# Design review: a nanobody against a bacterial EndoU nuclease domain

The starting design is a 115-residue nanobody that sits across strands, loops and a short helical stretch of its target, an EndoU nuclease domain-containing protein from Bacillota. Nothing here is measured: the structures and all effects on binding are model predictions.

Target sequence: MNIEKTYPNGVRTGNVPHHKTPSKRTGIGQSWFPENWTSKDIETAGQHIASQPNFASAKNGEVIFGDYNGVRVGVIKTDGKIGTIFPDGTKQP

Starting design: QLQLVESGGGLVQAGGSMRLSCAASRNIENFLMGWHRQAPGKQRELVAKIITGNTDYADSVKGRFTISRDNTKNTVYLQMNSLKVEDTAVYYCAAFDYALEENYWGQGTQVTVSS

Predicted starting complex, target first:
């Protein structure tokens, strides 16, 4: 993986040139949580964002942003539930 | 399932301005949208990206370029000011769908900055 930017909080952006899915090899949206975040940290962040009032009113496919433990986190609403959880690659505290 | 068409490129003198447009075939409000460019003999590089009003820029274009969008027209813009010869490139519109984790690219528009 090629790192293009590392935010002070450890969030990184970049690409995966050897990714099995061609559309992800040179993509604009590749981003990673800080290395010290566990799967449980990511899950808990997603649940935190989903507890915000704007998640309840969101449409399926909508992106909802919030902050958790110093990281700006995005959540996709999918089938009324938490879908993809990702760090904001455009803005971090 | 998303088509992107760039327009607005052409020839401009150094110091000049130009605005690129990227028309999308459907609503892009919740997409990460961006512009990349590729100069001859160089790798494609990120220029600017935007999601829900937040923007980020390559250091080489900060203060000179502005990405924006009009969701009612499904269109993303790149306003390029104080153009330099080194900005000469093919400019590509890009989109990322967070739900499908898929990237989409336009065919590109040529920008040529002459001294």
């Amino acid at each position: 993986m090629n790192i293009e930017k590392t935010y002070p909080n450890g969030v990184r952006t970049g690409n995966v040139p050897h990714h099995k899915t061609p559309s992800k090899r040179t993509g604009i949206g590749q981003s990673w949580f800080p290395e010290n975040w566990t799967s449980k940290d990511i899950e808990t962040a997603g649940q935190h964002i989903a507890s915000q009032p704007n998640f309840a009113s969101a449409k399926n496919g909508e992106v909802i942003f919030g902050d958790y433990n110093g990281v700006r986190v995005g959540v996709i609403k999918t089938d009324g539930k938490i879908g993809t959880i990702f760090p904001d690659g455009t803005k971090q505290p | 399932q998303l088509q992107l068409v760039e327009s607005g490129g052409g020839l401009v003198q150094a110091g000049g301005s130009m605005r690129l447009s990227c028309a999308a075939s459907r609503n892009i409000e919740n997409f990460l949208m961006g512009w990349h460019r590729q100069a001859p003999g160089k790798q494609r590089e990120l220029v600017a990206k935007i999601i829900t009003g937040n923007t980020d820029y390559a250091d080489s274009v900060k203060g000179r370029f502005t990405i924006s969008r009009d969701n009612t027209k499904n269109t993303v813009y790149l306003q390029m000011n104080s153009l330099k010869v080194e900005d000469t490139a093919v400019y590509y519109c890009a989109a990322f769908d967070y739900a499908l984790e898929e990237n989409y690219w336009g065919q590109g528009t040529q920008v040529t900055v002459s001294s």

Numbering is sequential along each chain, with no antibody scheme applied. In the binder's CDR3, Phe96 rests on target Gly29, Tyr98 lies against target Ile76 and Phe86, and Glu101 forms a salt bridge with target Lys24. In CDR2, Ile51 meets target Phe65 and Lys49 hydrogen-bonds to the backbone of target Gly89. Binder Leu32 and His36 both touch target Ile28.

## Round 1: p.Asn103Trp

CDR3 Asn103 hydrogen-bonds to the backbone of target Ser23 and Ile28. Against the starting design, tryptophan here likely loses on binding. The variant cannot be placed reliably, but a large indole probably cannot reproduce the amide's hydrogen bonds.

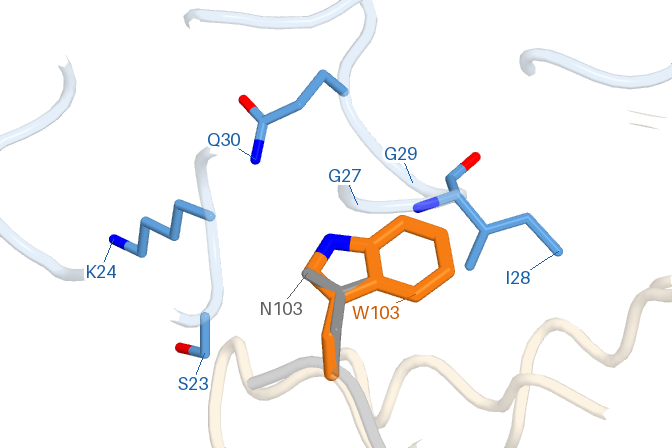
p.Asn103Trp is overlaid on the earlier pose near target Ser23, Gly27 and Ile28, with the old side chain gray, the new one orange and target residues blue. Throughout, dashed lines are the polar contacts of just the one model drawn; the discussion ignores those that don't recur across predictions.

## Round 2: p.Met33Tyr + p.Asp56Glu

CDR1 Met33 grazes target Ile28, while CDR2 Asp56 pairs with target Lys5 and touches target Thr90. For predicted binding, the two substitutions together are about neutral, and neither is kept. Glutamate preserves the charge, but the pose is too uncertain to show whether the salt bridge survives.

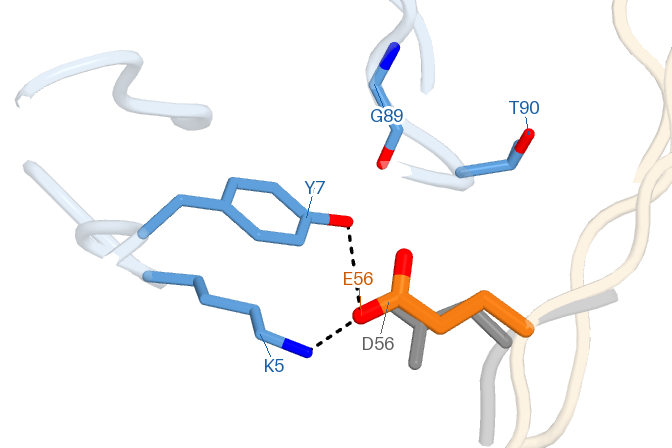
p.Asp56Glu is shown with target Lys5, Tyr7, Gly89 and Thr90.

## Round 3: p.Gly53Arg

CDR2 Gly53 has no consistent contact with the target. Modelled binding after p.Gly53Arg is about the same, so glycine stays. Arginine finds no lasting partner either, which probably explains the tie.

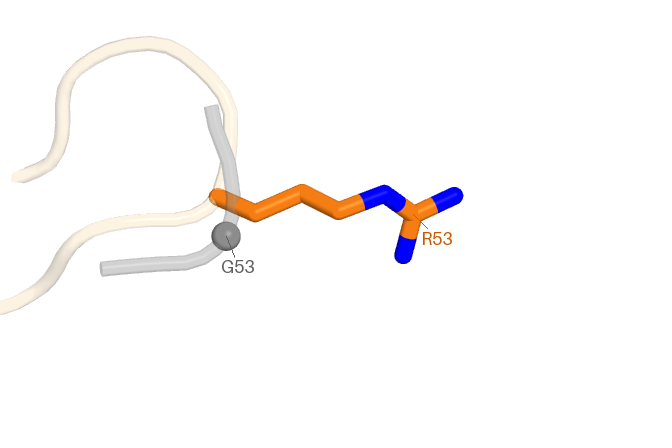
p.Gly53Arg is shown with no target residue close enough to draw.

## Round 4: p.Asn54Asp + p.Asn103Ser

CDR2 Asn54 hydrogen-bonds to target Asp88 and touches target Lys91, while binder Asn103 bonds to the target backbone at Ser23 and Ile28. After both substitutions, the predicted affinity is higher, and this variant becomes the current lead.

Asp54 forms a salt bridge with target Arg72, although it lies near the like charge of target Asp88. Ser103 touches target Thr26 and makes a backbone-to-backbone hydrogen bond with target Ser23, and binder Phe96 now reaches target Ile28. The charge pair, the smaller residue at 103, or both could be responsible.

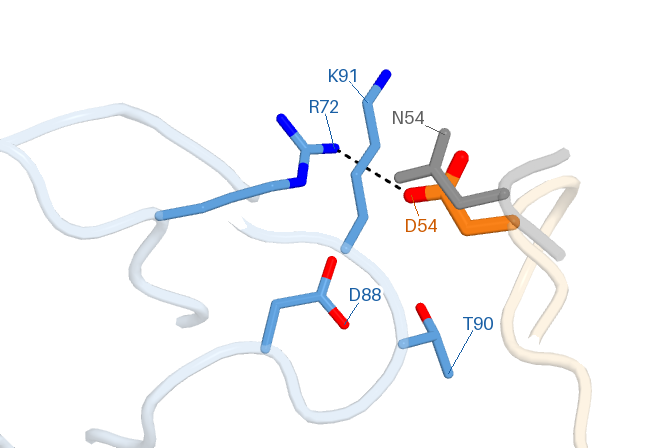
p.Asn54Asp is shown with target Arg72, Asp88, Thr90 and Lys91.

## Round 5: p.Asp54Tyr + p.Ala99Asn

Binder Asp54 holds the bridge to target Arg72, and CDR3 Ala99 only brushes target Ile76 and Thr84. Against the current lead, the pair likely loses heavily on binding. No dependable pose emerges. Tyrosine cannot form the salt bridge, but the larger, polar Asn99 may also contribute.

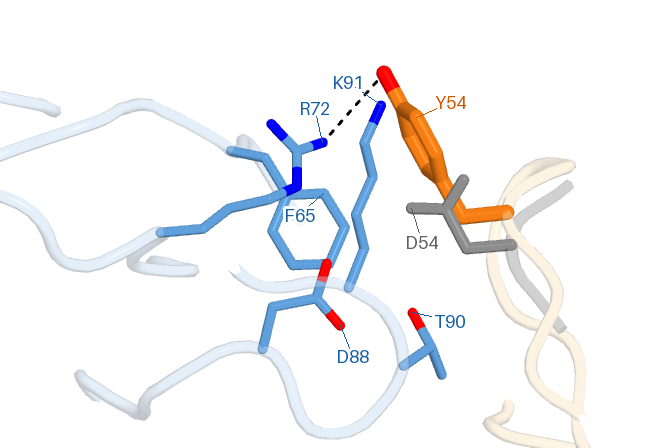
p.Asp54Tyr is shown with target Phe65, Arg72, Asp88 and Lys91.

## Round 6: p.Leu32Phe + p.Glu102Asp

CDR1 Leu32 lies against target Ile28 and Gly29, and CDR3 Glu102 against target Ser23. For computed binding, this combination is strongly detrimental. Its pose is uncertain. The ring may crowd the target loop, or the shorter acid may fall short of its partner.

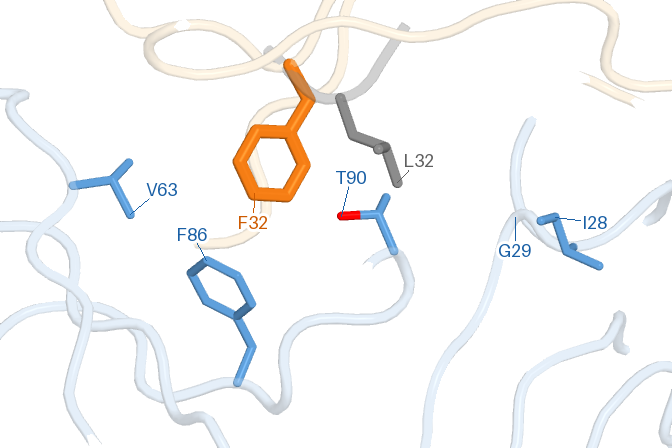
p.Leu32Phe is shown with target Ile28, Gly29, Phe86 and Thr90.

## Round 7: p.Asn30Ser

In the current lead, CDR1 Asn30 only skims target Gly61, Glu62 and Val63. Predicted binding after p.Asn30Ser is much stronger, and the substitution is carried forward.

Ser30 settles against target Ile76. Binder Thr52 gains contact with target Val63, and binder Glu29 with target Glu62 despite their like charges. The smaller side chain probably lets the loops sit closer to the target's strands.

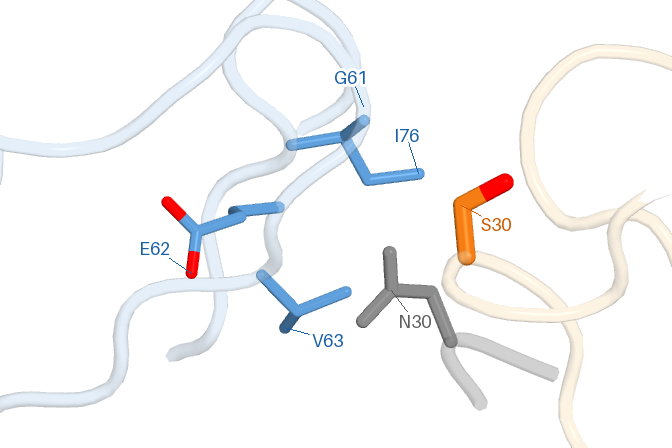
p.Asn30Ser is shown with target Gly61, Glu62, Val63 and Ile76.

## Round 8: p.Thr52Gly

CDR2 Thr52 rests on target Val63 and Phe65. After p.Thr52Gly, the expected affinity is higher, making this the current lead.

Gly52 hardly contacts target Phe65, but other binder residues gain: Ile51 reaches target Phe86, Asp54 target Phe65, and Glu29 target Gly61. Removing the branched side chain may let CDR2 fit more closely, outweighing the loss of the salt bridge from binder Asp56 to target Lys5.

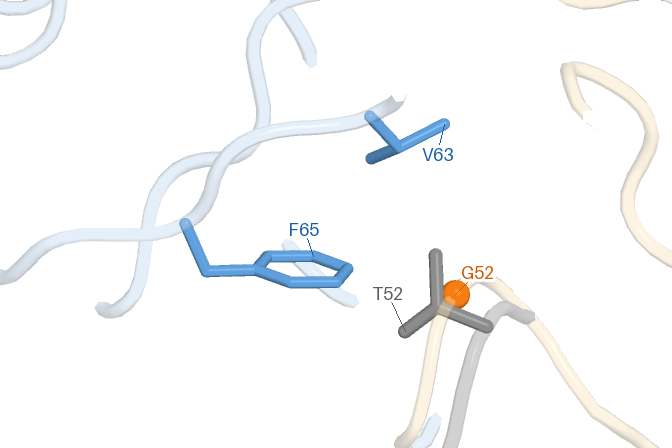
p.Thr52Gly is shown with target Val63 and Phe65.

## Round 9: p.Gly52Phe

Binder Gly52 makes only glancing contact with target Phe65. Against the current lead, phenylalanine likely loses on binding by a wide margin.

The ring contacts target Val63 and Phe65, and the bridge to target Lys5 returns. However, binder Ile51 loses target Val63, Asp54 loses target Phe65, and Glu29 loses target Gly61. As with threonine, a side chain here seems to make its own contacts at the expense of others.

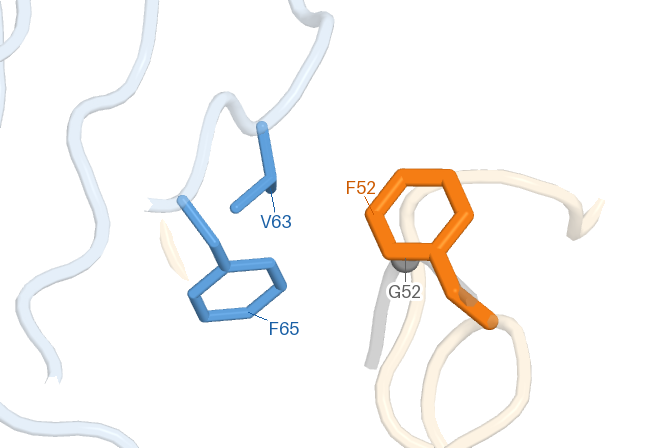
p.Gly52Phe is shown with target Val63 and Phe65.

## Round 10: p.Phe96Ser

CDR3 Phe96 spans target Thr26, Ile28, Gly29 and Gln30. For predicted binding, serine here is highly detrimental. It keeps only target Ile28, and binder Leu32 loses target Gly29. A small polar group apparently cannot replace a broad ring over this stretch.

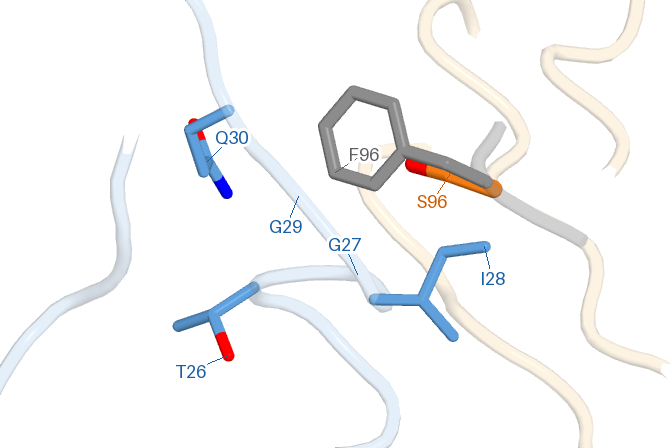
p.Phe96Ser is shown with target Thr26 through Gln30.

## Round 11: p.Phe96Tyr + p.Tyr98Phe

Binder Phe96 covers that same stretch, while Tyr98 in CDR3 lies on target Ile76 and Phe86. Modelled binding after the exchange is about the same, and the current lead stands. Tyr96 keeps all but target Thr26, and Phe98 adds target Thr84. The rings probably matter more than the hydroxyls, though opposing effects could cancel.

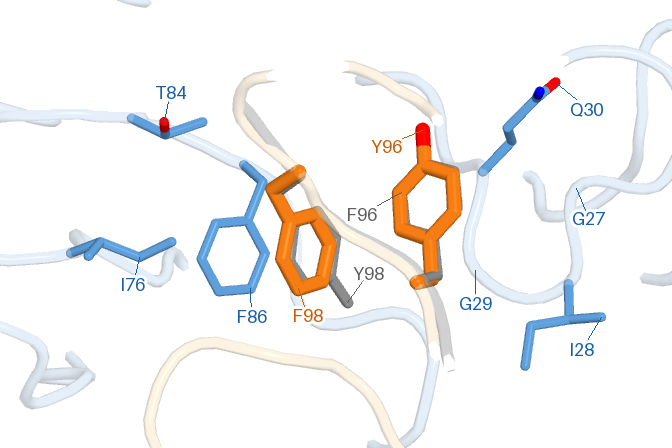
p.Phe96Tyr + p.Tyr98Phe is shown with target Ile28, Gly29, Gln30, Ile76, Thr84 and Phe86.

## Round 12: p.Leu32Trp

Binder Leu32 now touches target Gly29. After p.Leu32Trp, the computed affinity is far lower. Trp32 keeps that contact, and both it and binder Ser103 gain target Ile28, so the contacts do not explain the drop. An aromatic ring may be too bulky here, which would also fit round 6.

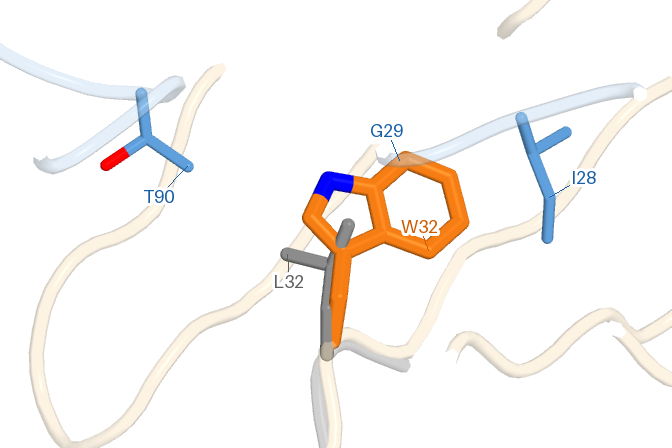
p.Leu32Trp is shown with target Ile28, Gly29 and Thr90.

## Round 13: p.Ile51Leu

CDR2 Ile51 sits in a largely hydrophobic patch formed by target Val63, Phe65, Phe86 and Thr90. Against the current lead, leucine likely loses badly on binding. It retains only the two phenylalanines, and binder Asp54 stops packing against target Phe65 and Asp88. Since the two side chains are isomers, the position of the branch probably decides the fit.

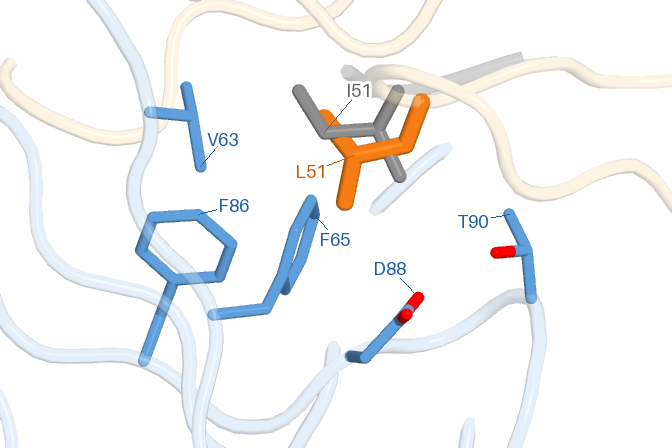
p.Ile51Leu is shown with target Val63, Phe65, Phe86 and Thr90.

## Round 14: p.Ser30Asn

Binder Ser30, which touches target Ile76, reverts to asparagine. For expected binding, this is detrimental. Asn30 still reaches target Ile76, but binder Glu29 loses target Gly61, again suggesting that CDR1 seats better with a compact residue here.

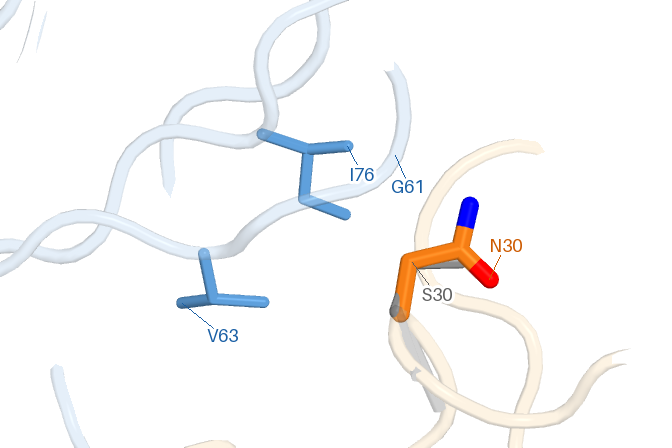
p.Ser30Asn is shown with target Gly61, Val63 and Ile76.

## Round 15: p.Lys49His

CDR2 Lys49 hydrogen-bonds to the backbone of target Gly89 and lies along target Thr90. Predicted binding after p.Lys49His is weaker. Histidine keeps the packing but loses the hydrogen bond, probably for lack of reach. Binder Leu32 also trades target Gly29 for target Thr90, and framework His36 loses target Ile28.

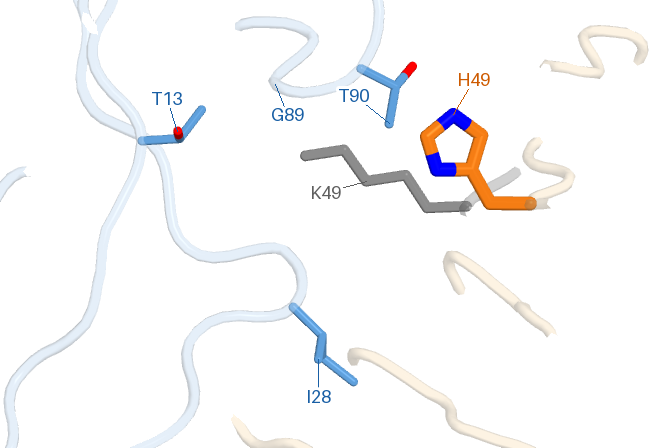
p.Lys49His is shown with target Thr13, Ile28, Gly89 and Thr90.

## Round 16: p.Ser30Pro

Binder Ser30 rests against target Ile76. After p.Ser30Pro, the modelled affinity is about the same, and serine stays. Pro30 keeps that contact and takes over target Gly61 from binder Glu29. The tie suggests that compactness matters more here than serine's hydroxyl.

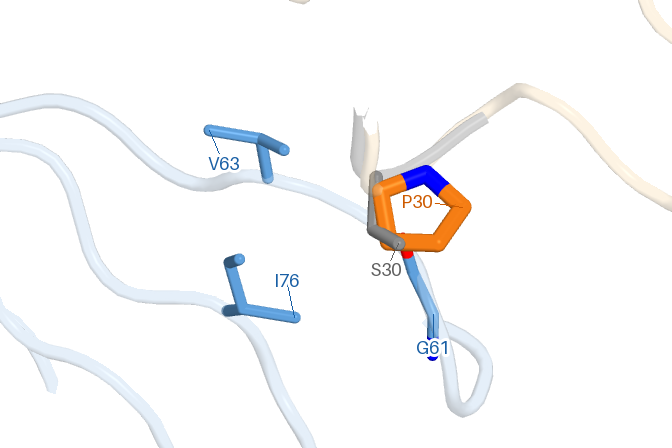
p.Ser30Pro is shown with target Gly61, Val63 and Ile76.

## p.Asn30Ser + p.Thr52Gly + p.Asn54Asp + p.Asn103Ser

The round 8 variant ranks best overall. It is predicted to bind far better than the starting design, and its interface is modelled with confidence.

Final design: QLQLVESGGGLVQAGGSMRLSCAASRNIESFLMGWHRQAPGKQRELVAKIIGGDTDYADSVKGRFTISRDNTKNTVYLQMNSLKVEDTAVYYCAAFDYALEESYWGQGTQVTVSS

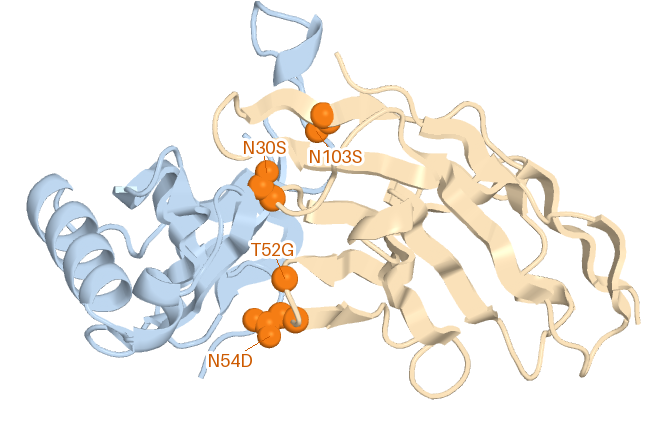
The final complex is shown with the target pale blue, the binder pale orange and the side chains that differ from the start as orange spheres.

## What this target wants from a binder

The predictions favor well-fitted packing on two target surfaces. On the hydrophobic strands, binder position 51 prefers isoleucine against target Val63, Phe65 and Phe86, while an aromatic ring at 98 covers target Ile76 and Phe86. On the loop around target Ile28 and Gly29, the favored binder residues are an aromatic at 96 and leucine at 32.

Around this core, the predictions favor lysine at binder position 49 to reach the backbone of target Gly89, glycine at 52, and compact serine or proline at 30. Binder Asp54, facing target Arg72, and Ser103, beside target Ser23, are supported as a pair.

They argue against bulky aromatics at binder positions 32, 52 and 103, and against Asn30, His49, Leu51 or Ser96. Added contacts alone are a poor guide: predicted binding improves with smaller residues at 30 and 52, apparently because they give their neighbors room to fit.